Student: The target is the putative catalytic core domain of a MazG NTP pyrophosphohydrolase from the Patescibacteria group: MKTIQEWQKIISEATNRKFPNNVNKSQMDRVKSIKEQLEDVENSLKVEQGLLKNDDHAHQDPDHRIAALIANIFILAEMRGSKIEKELEKVLSWFQQTKV

The starting binder is a nanobody: QVQLQESGGGLVQPGGSLRLSCAASGSIKSDDIMGWYRQAPGKQRELVAAIADPDNTEYADSVKGRFTISRDNAKNTVYLQMNSLKPEDTAVYYCTAADSSRFRTYWGQGTQVTVSS

Modelled complex:
Amino acid sequence: MKTIQEWQKIISEATNRKFPNNVNKSQMDRVKSIKEQLEDVENSLKVEQGLLKNDDHAHQDPDHRIAALIANIFILAEMRGSKIEKELEKVLSWFQQTKV
Amino acid sequence: QVQLQESGGGLVQPGGSLRLSCAASGSIKSDDIMGWYRQAPGKQRELVAAIADPDNTEYADSVKGRFTISRDNAKNTVYLQMNSLKPEDTAVYYCTAADSSRFRTYWGQGTQVTVSS
Repeated sequence: MKTIQEWQKIISEATNRKFPNNVNKSQMDRVKSIKEQLEDVENSLKVEQGLLKNDDHAHQDPDHRIAALIANIFILAEMRGSKIEKELEKVLSWFQQTKV
Repeated sequence: QVQLQESGGGLVQPGGSLRLSCAASGSIKSDDIMGWYRQAPGKQRELVAAIADPDNTEYADSVKGRFTISRDNAKNTVYLQMNSLKPEDTAVYYCTAADSSRFRTYWGQGTQVTVSS
């Protein structure tokens, strides 16, 4: 079983091995990729609900599209050296407070 | 939504040359990897060549020194220059693009290359 930090590193290493030009991508380039994957998630859900015609295989598997979105987010986090588990603990702490 | 359109296949004599072209439409970007696979009858598909940029190319051992892959990012087009063709190069050649944002590979419909006397 992998931790979030292990997934962040493994996915980033795998994409950089497959795509050597990733070394030239900026954080903002990866943000653009994240936006594209979020749009794919939205459209895949619309296709599943019958609200959009299925004319693109990128719109066919919402769970896989969610995983692709998460993988893009992990790549950005690794580019930043982020400790996402620690940051999620802060988010959880905020939810557990009884007031704002 | 990504479409790959190959051209340039045909019949050629041993020792001859052909140049394959593949134009990509849709969201393929200059950072994506484009390439060529081939499949001979009764054989599995095999990588022929791939290109990310002029300094990052890959070739099957069987084609090194004879084939050259190149890319025109302005036209979103990849080329395969095939020289010194042999009967063993006979196959359907497929253009491919690996999308670095979607983590998917797209395939063209293929173009036949036949090397025969």

Where do they meet?

Tutor: Structures and binding effects here are all computed, not measured. With both chains numbered sequentially, the target's site includes a loop bearing Lys18, Phe19, Pro20, Asn21 and Lys25, and helices bearing Arg30, Ser33, Glu36, Gln37, Asp40, Ala68, Ala71, Asn72 and Ile75. The binder's CDR3 makes most of the contacts, with CDR1 and CDR2 alongside.

Student: The starting design is our first baseline. In CDR3, Ala98 rests on target Phe19, and Phe103 on target Ala68, Ala71, Asn72 and Ile75. What do A98I and F103Q do to engagement?

Tutor: Probably weaken it. Neither new residue can be placed confidently. Glutamine may suit that largely nonpolar patch poorly, but either mutation could be responsible.

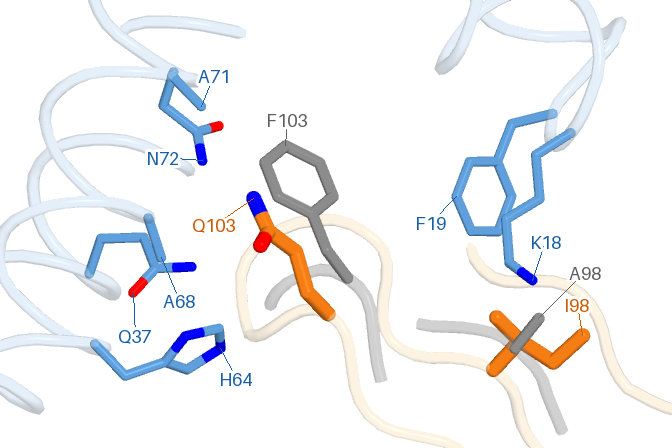
F103Q and A98I, with old side chains gray, new ones orange, and target residues including Phe19, Ala68 and Asn72 blue. Only one of the repeated predictions is pictured each time, with dashes for its possible hydrogen bonds; some don't hold up in repeat predictions, and the text doesn't count them.

Student: At the same positions, do A98V and F103Y improve binding, or are they a liability?

Tutor: A predicted liability, again with an uncertain pose. Valine's branching or tyrosine's hydroxyl might be hard to accommodate.

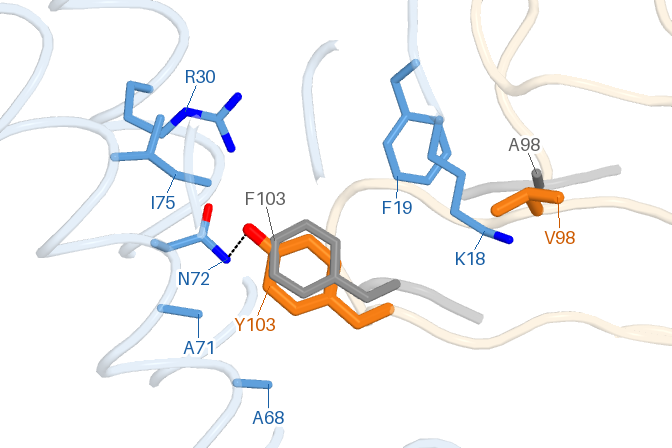
F103Y and A98V with target Phe19, Ala71 and Ile75.

Student: Imagine only A98D, at that Phe19 contact. How would affinity compare?

Tutor: It is predicted to be higher, so this becomes the baseline. Asp98 keeps target Phe19 and adds packing and a salt bridge with Lys18. That charge pairing likely explains the gain.

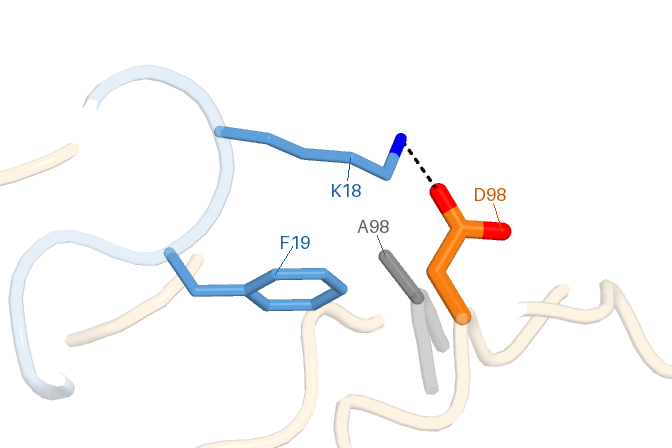
A98D with target Lys18 and Phe19.

Student: Asp53 in CDR2 grazes target Asn21, and Asp99 in CDR3 sits near the like-charged target Glu36. What follows from D53N with D99E?

Tutor: Probably no change in engagement, so the baseline stays. Asn53 hydrogen-bonds to Asn21, but binder Ser101 loses its bond to target Ser33, and Glu99 leaves the like charges close.

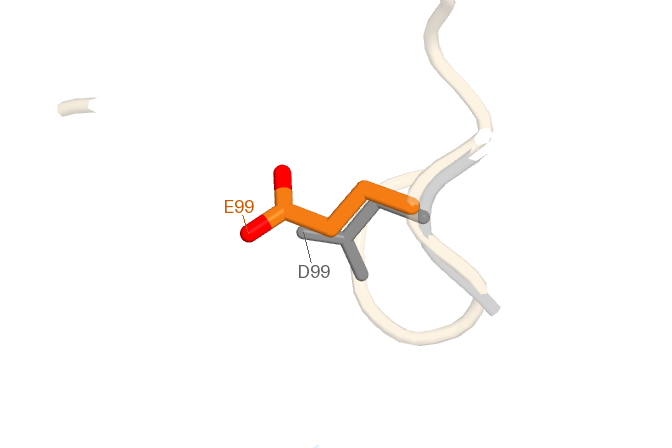
D99E, with no target residue near enough to draw.

Student: Lys29 in CDR1 only brushes target Glu36, while Ser101 hydrogen-bonds to target Ser33 and Glu36. Do K29F and S101A help or hurt?

Tutor: Neither, by prediction. Phe29 finds no steady partner. Ala101 loses those bonds but retains packing on Ser33 and a backbone bond to target Asn72, suggesting the hydroxyl is dispensable.

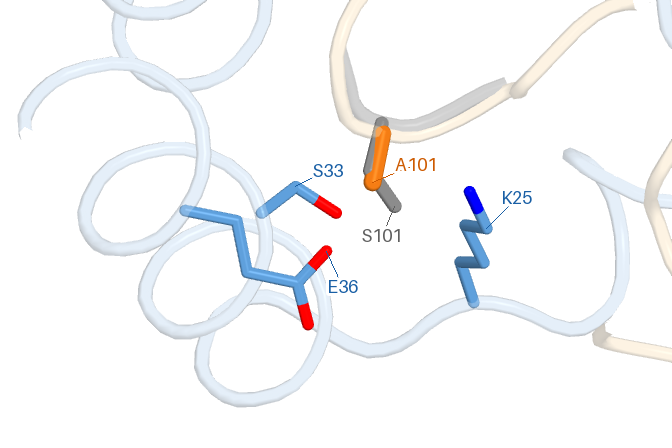
S101A with target Lys25, Ser33 and Glu36.

Student: Binder Ile33 and Ser100 both lie against target Phe19, and Ser100 hydrogen-bonds to Lys25. How would a variant with I33R and S100N compare?

Tutor: Lower predicted affinity. Asn100 bonds to target Asn22 and Arg30, but Arg33 leaves Phe19, and binder Ala52 and Asn56 lose target Pro20. Polar gains may not repay the lost packing.

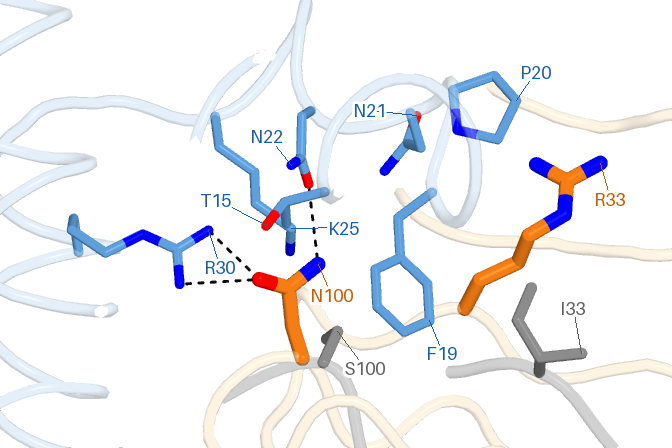
S100N and I33R with target Phe19, Asn22, Lys25 and Arg30.

Student: Asn56 in CDR2 touches target Pro20, and Ser101 has its bonds to Ser33 and Glu36. Predict the consequence of N56H with S101D.

Tutor: Probably stronger engagement, and both are carried forward. His56 stays on Pro20. Asp101 forms a salt bridge with target Lys25 and backbone bonds to Ser33 and Gln37. These may outweigh its closeness to acidic Glu36, though histidine could contribute too.

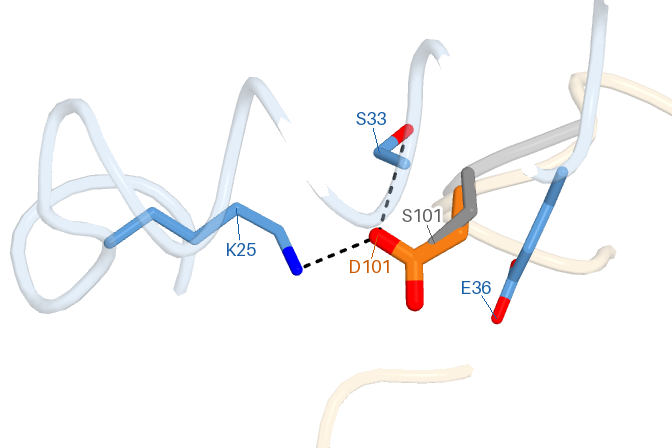
S101D with target Lys25, Ser33 and Glu36.

Student: Asp98 contacts target Phe19 and pairs with Lys18. Is D98Y an improvement or a liability?

Tutor: A liability in the prediction. Tyrosine touches both residues but forms no salt bridge, suggesting that charge matters more than bulk here.

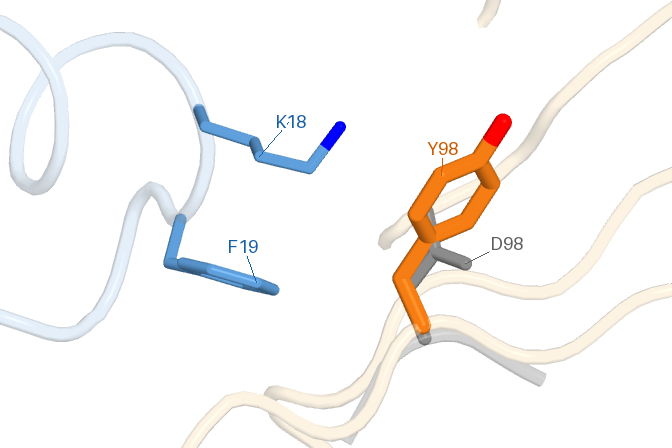
D98Y with target Lys18 and Phe19.

Student: Ser100 now touches target Phe19, and Phe103 touches Gln37, Asn72 and Ile75. Imagine S100D with F103L.

Tutor: Affinity is expected to be lower. Asp100 gains salt bridges to target Lys25 and Arg30, but binder Asp31 loses its own to Lys25. Leu103 reaches only target Ala71 and Asn72. Competition for the lysine or poorer filling could be the cost.

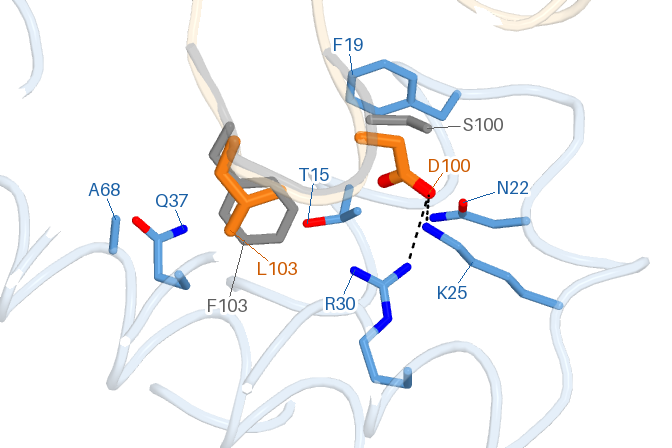
F103L and S100D with target Lys25, Arg30, Gln37 and Ala68.

Student: What do I33V and S100Q do, where both old residues meet target Phe19?

Tutor: Probably little to engagement, and neither is kept. Both retain Phe19, and Gln100 adds a hydrogen bond to target Lys25. Preserving the packing may be why they are tolerated.

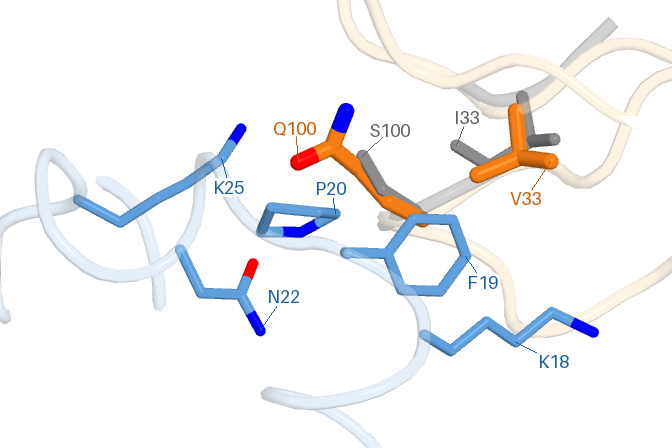
S100Q and I33V with target Phe19 and Lys25.

Student: His56 sits on target Pro20, and Arg102 in CDR3 forms salt bridges with target Glu39 and Asp40. Do H56M and R102K help or hurt?

Tutor: They are predicted to hurt. Met56 has no lasting contact, and Lys102 touches Asp40 but makes neither bridge. Arginine's broad guanidinium may span these acids better, although losing Pro20 could also matter.

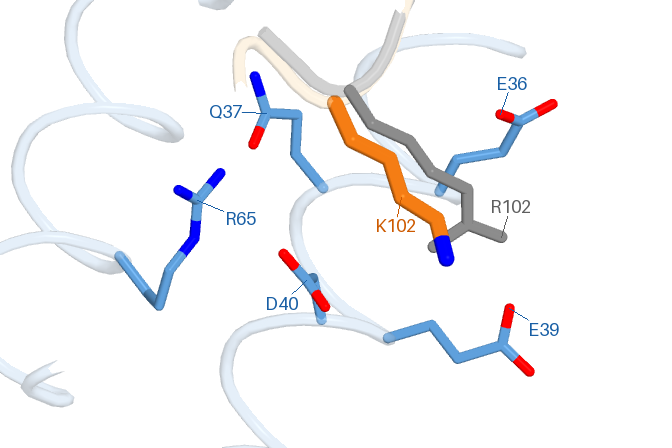
R102K with target Glu36, Glu39 and Asp40.

Student: Asp53 skims target Asn21, and Ser100 rests on Phe19. How would D53N with S100R compare?

Tutor: Lower computed affinity. Asn53 bonds to Asn21 and Arg100 to target Asn22, but the arginine sits close to positive Lys25. Repulsion is plausible, since D53N appears earlier in a neutral pair.

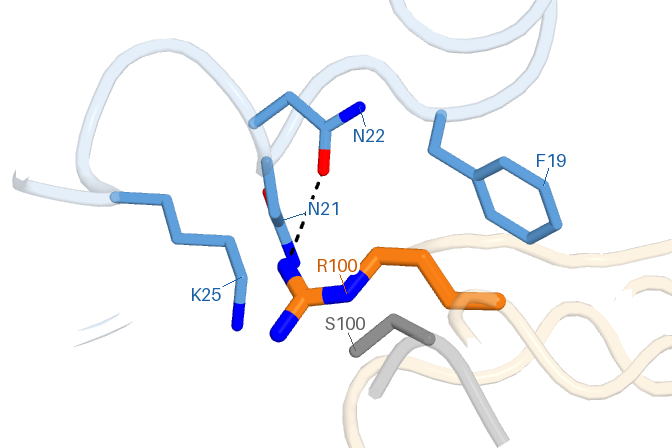
S100R with target Phe19, Asn22 and Lys25.

Student: Binder Ser30 in CDR1 hardly reaches target Asn21, while His56 contacts Pro20. Predict the effect of S30Y with H56V.

Tutor: Probably weaker engagement. Tyr30 settles against Asn21, but Val56 comes away from Pro20. As with methionine, that loss may be the problem.

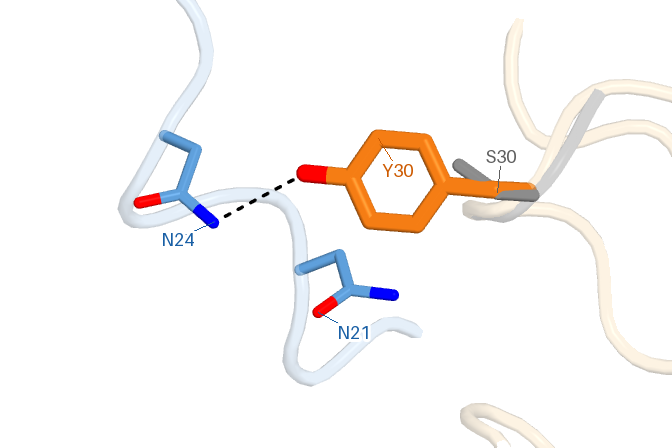
S30Y with target Asn21 and Asn24.

Student: Ser100 touches target Phe19, Arg102 bridges Glu39 and Asp40, and Phe103 meets Gln37, Asn72 and Ile75. Are S100D, R102S and F103W an improvement?

Tutor: They are a large predicted liability. Trp103 touches more of the target, and Asp100 pairs with Lys25, again at binder Asp31's expense. Ser102 loses both salt bridges, a likely cost, though no mutation is isolated.

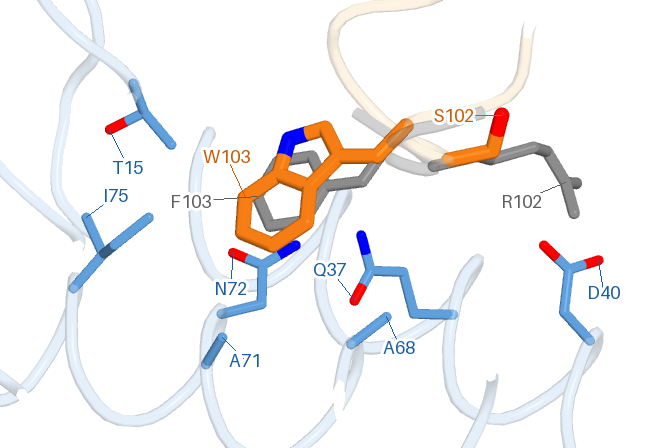
F103W and R102S with target Thr15, Asp40, Asn72 and Ile75.

Student: Asp31 in CDR1 touches target Asn21 and pairs with Lys25. In CDR2, Ala52 touches target Pro20, and Glu58 has no stable contact. Imagine D31F, A52V and E58N together.

Tutor: Predicted affinity is higher, and all three join the baseline. Phe31 lies against Asn21 and Lys25, Val52 stays on Pro20, and Asn58 remains unengaged. Binder Ile33 gains target Lys18, and Ser100 regains its bond to Lys25. A snugger fit around this loop may explain it.

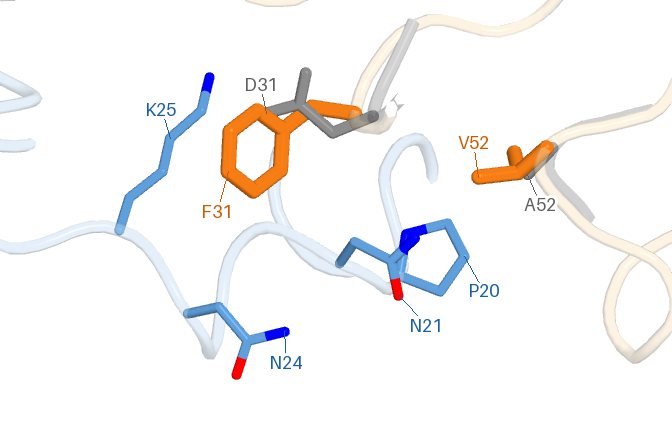
D31F and A52V with target Pro20, Asn21 and Lys25.

Student: Neither Lys29 nor CDR2's Pro54 now contacts the target consistently. What follows from K29S with P54E?

Tutor: Probably stronger engagement, so both are kept. Neither new residue makes steady contact, though binder Phe31 adds target Asn24. The contacts don't really explain the gain.

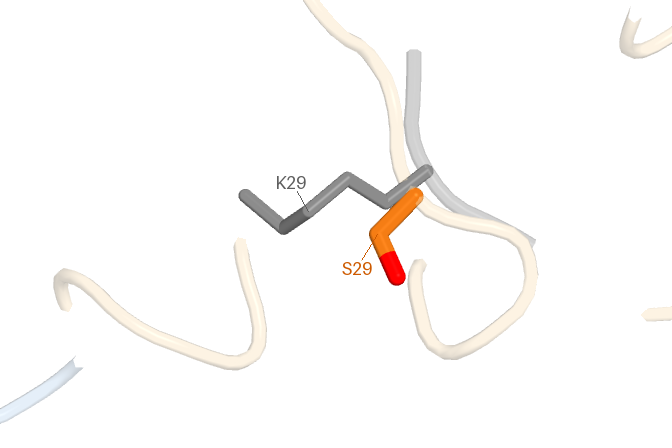
K29S, with no target residue near enough to draw.

Student: Phe31 covers target Asn21, Asn24 and Lys25, Ile33 touches Lys18 and Phe19, and Phe103 occupies the helical patch. Do F31D, I33V and F103W help or hurt?

Tutor: The prediction is that they hurt. Asp31 keeps only Asn21, and Val33 only Phe19. Trp103 extends to target Thr15 and Phe19, but perhaps cannot offset the thinner CDR1 packing, or is itself too bulky.

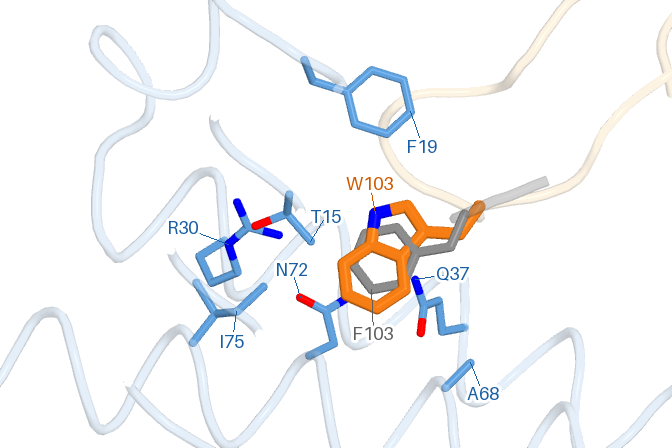
F103W with target Thr15, Phe19, Asn72 and Ile75.

Student: How would I33F alone compare, given isoleucine's hold on target Lys18 and Phe19?

Tutor: Far lower predicted affinity. Phe33 keeps only Lys18, while binder Phe31 loses target Asn24 and Lys25, and Val52 loses Pro20. The larger ring probably pushes its neighbors out of place.

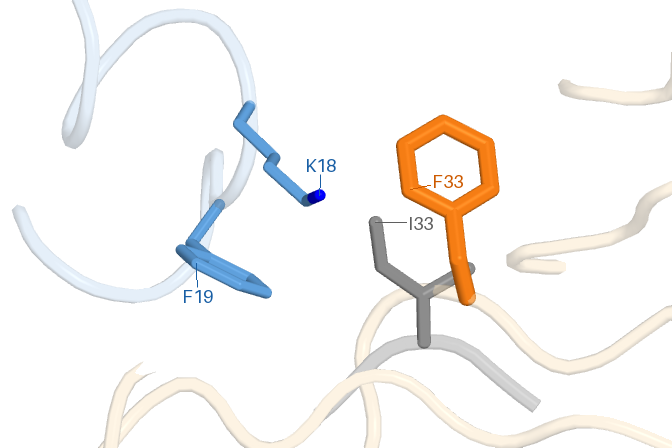
I33F with target Lys18 and Phe19.

Student: Which design is best overall?

Tutor: The one carrying K29S, D31F, A52V, P54E, N56H, E58N, A98D and S101D. It has a confidently modelled interface and is predicted to bind far better than the start: QVQLQESGGGLVQPGGSLRLSCAASGSISSFDIMGWYRQAPGKQRELVAAIVDEDHTNYADSVKGRFTISRDNAKNTVYLQMNSLKPEDTAVYYCTADDSDRFRTYWGQGTQVTVSS

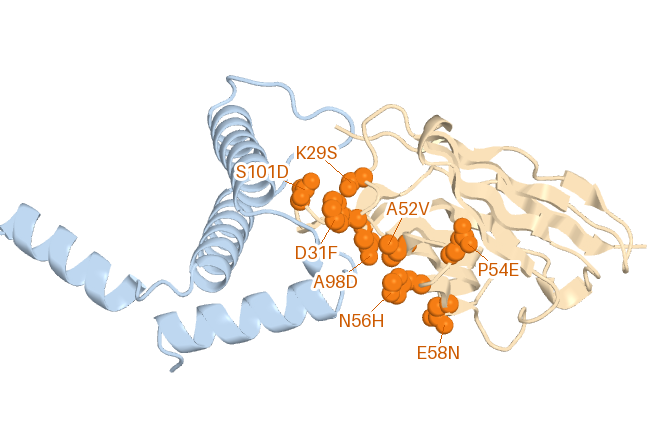
The final complex, with the target pale blue, the binder pale orange and side chains that differ from the start as orange spheres.

Student: So what does this target want from a binder?

Tutor: The predictions favor close packing around its Lys18 to Lys25 stretch, with complementary charges beside it. The clearest cases, from single mutations, are binder Asp98 facing target Lys18, and a compact aliphatic residue like binder Ile33 against target Phe19. Aromatic replacements fare worse at both.

Combined mutations suggest the rest. On the binder, they favor Phe31 and Asp101 by target Lys25, Val52 and His56 on Pro20, and Arg102 facing Asp40. Phe103 suits the patch from target Ala68 to Ile75: every variant replacing it does worse, though always alongside other mutations. Serine or glutamine appears acceptable at binder position 100, while variants with a charge there fare worse. Avoid giving up loop packing or Arg102's salt bridges merely to add contacts elsewhere.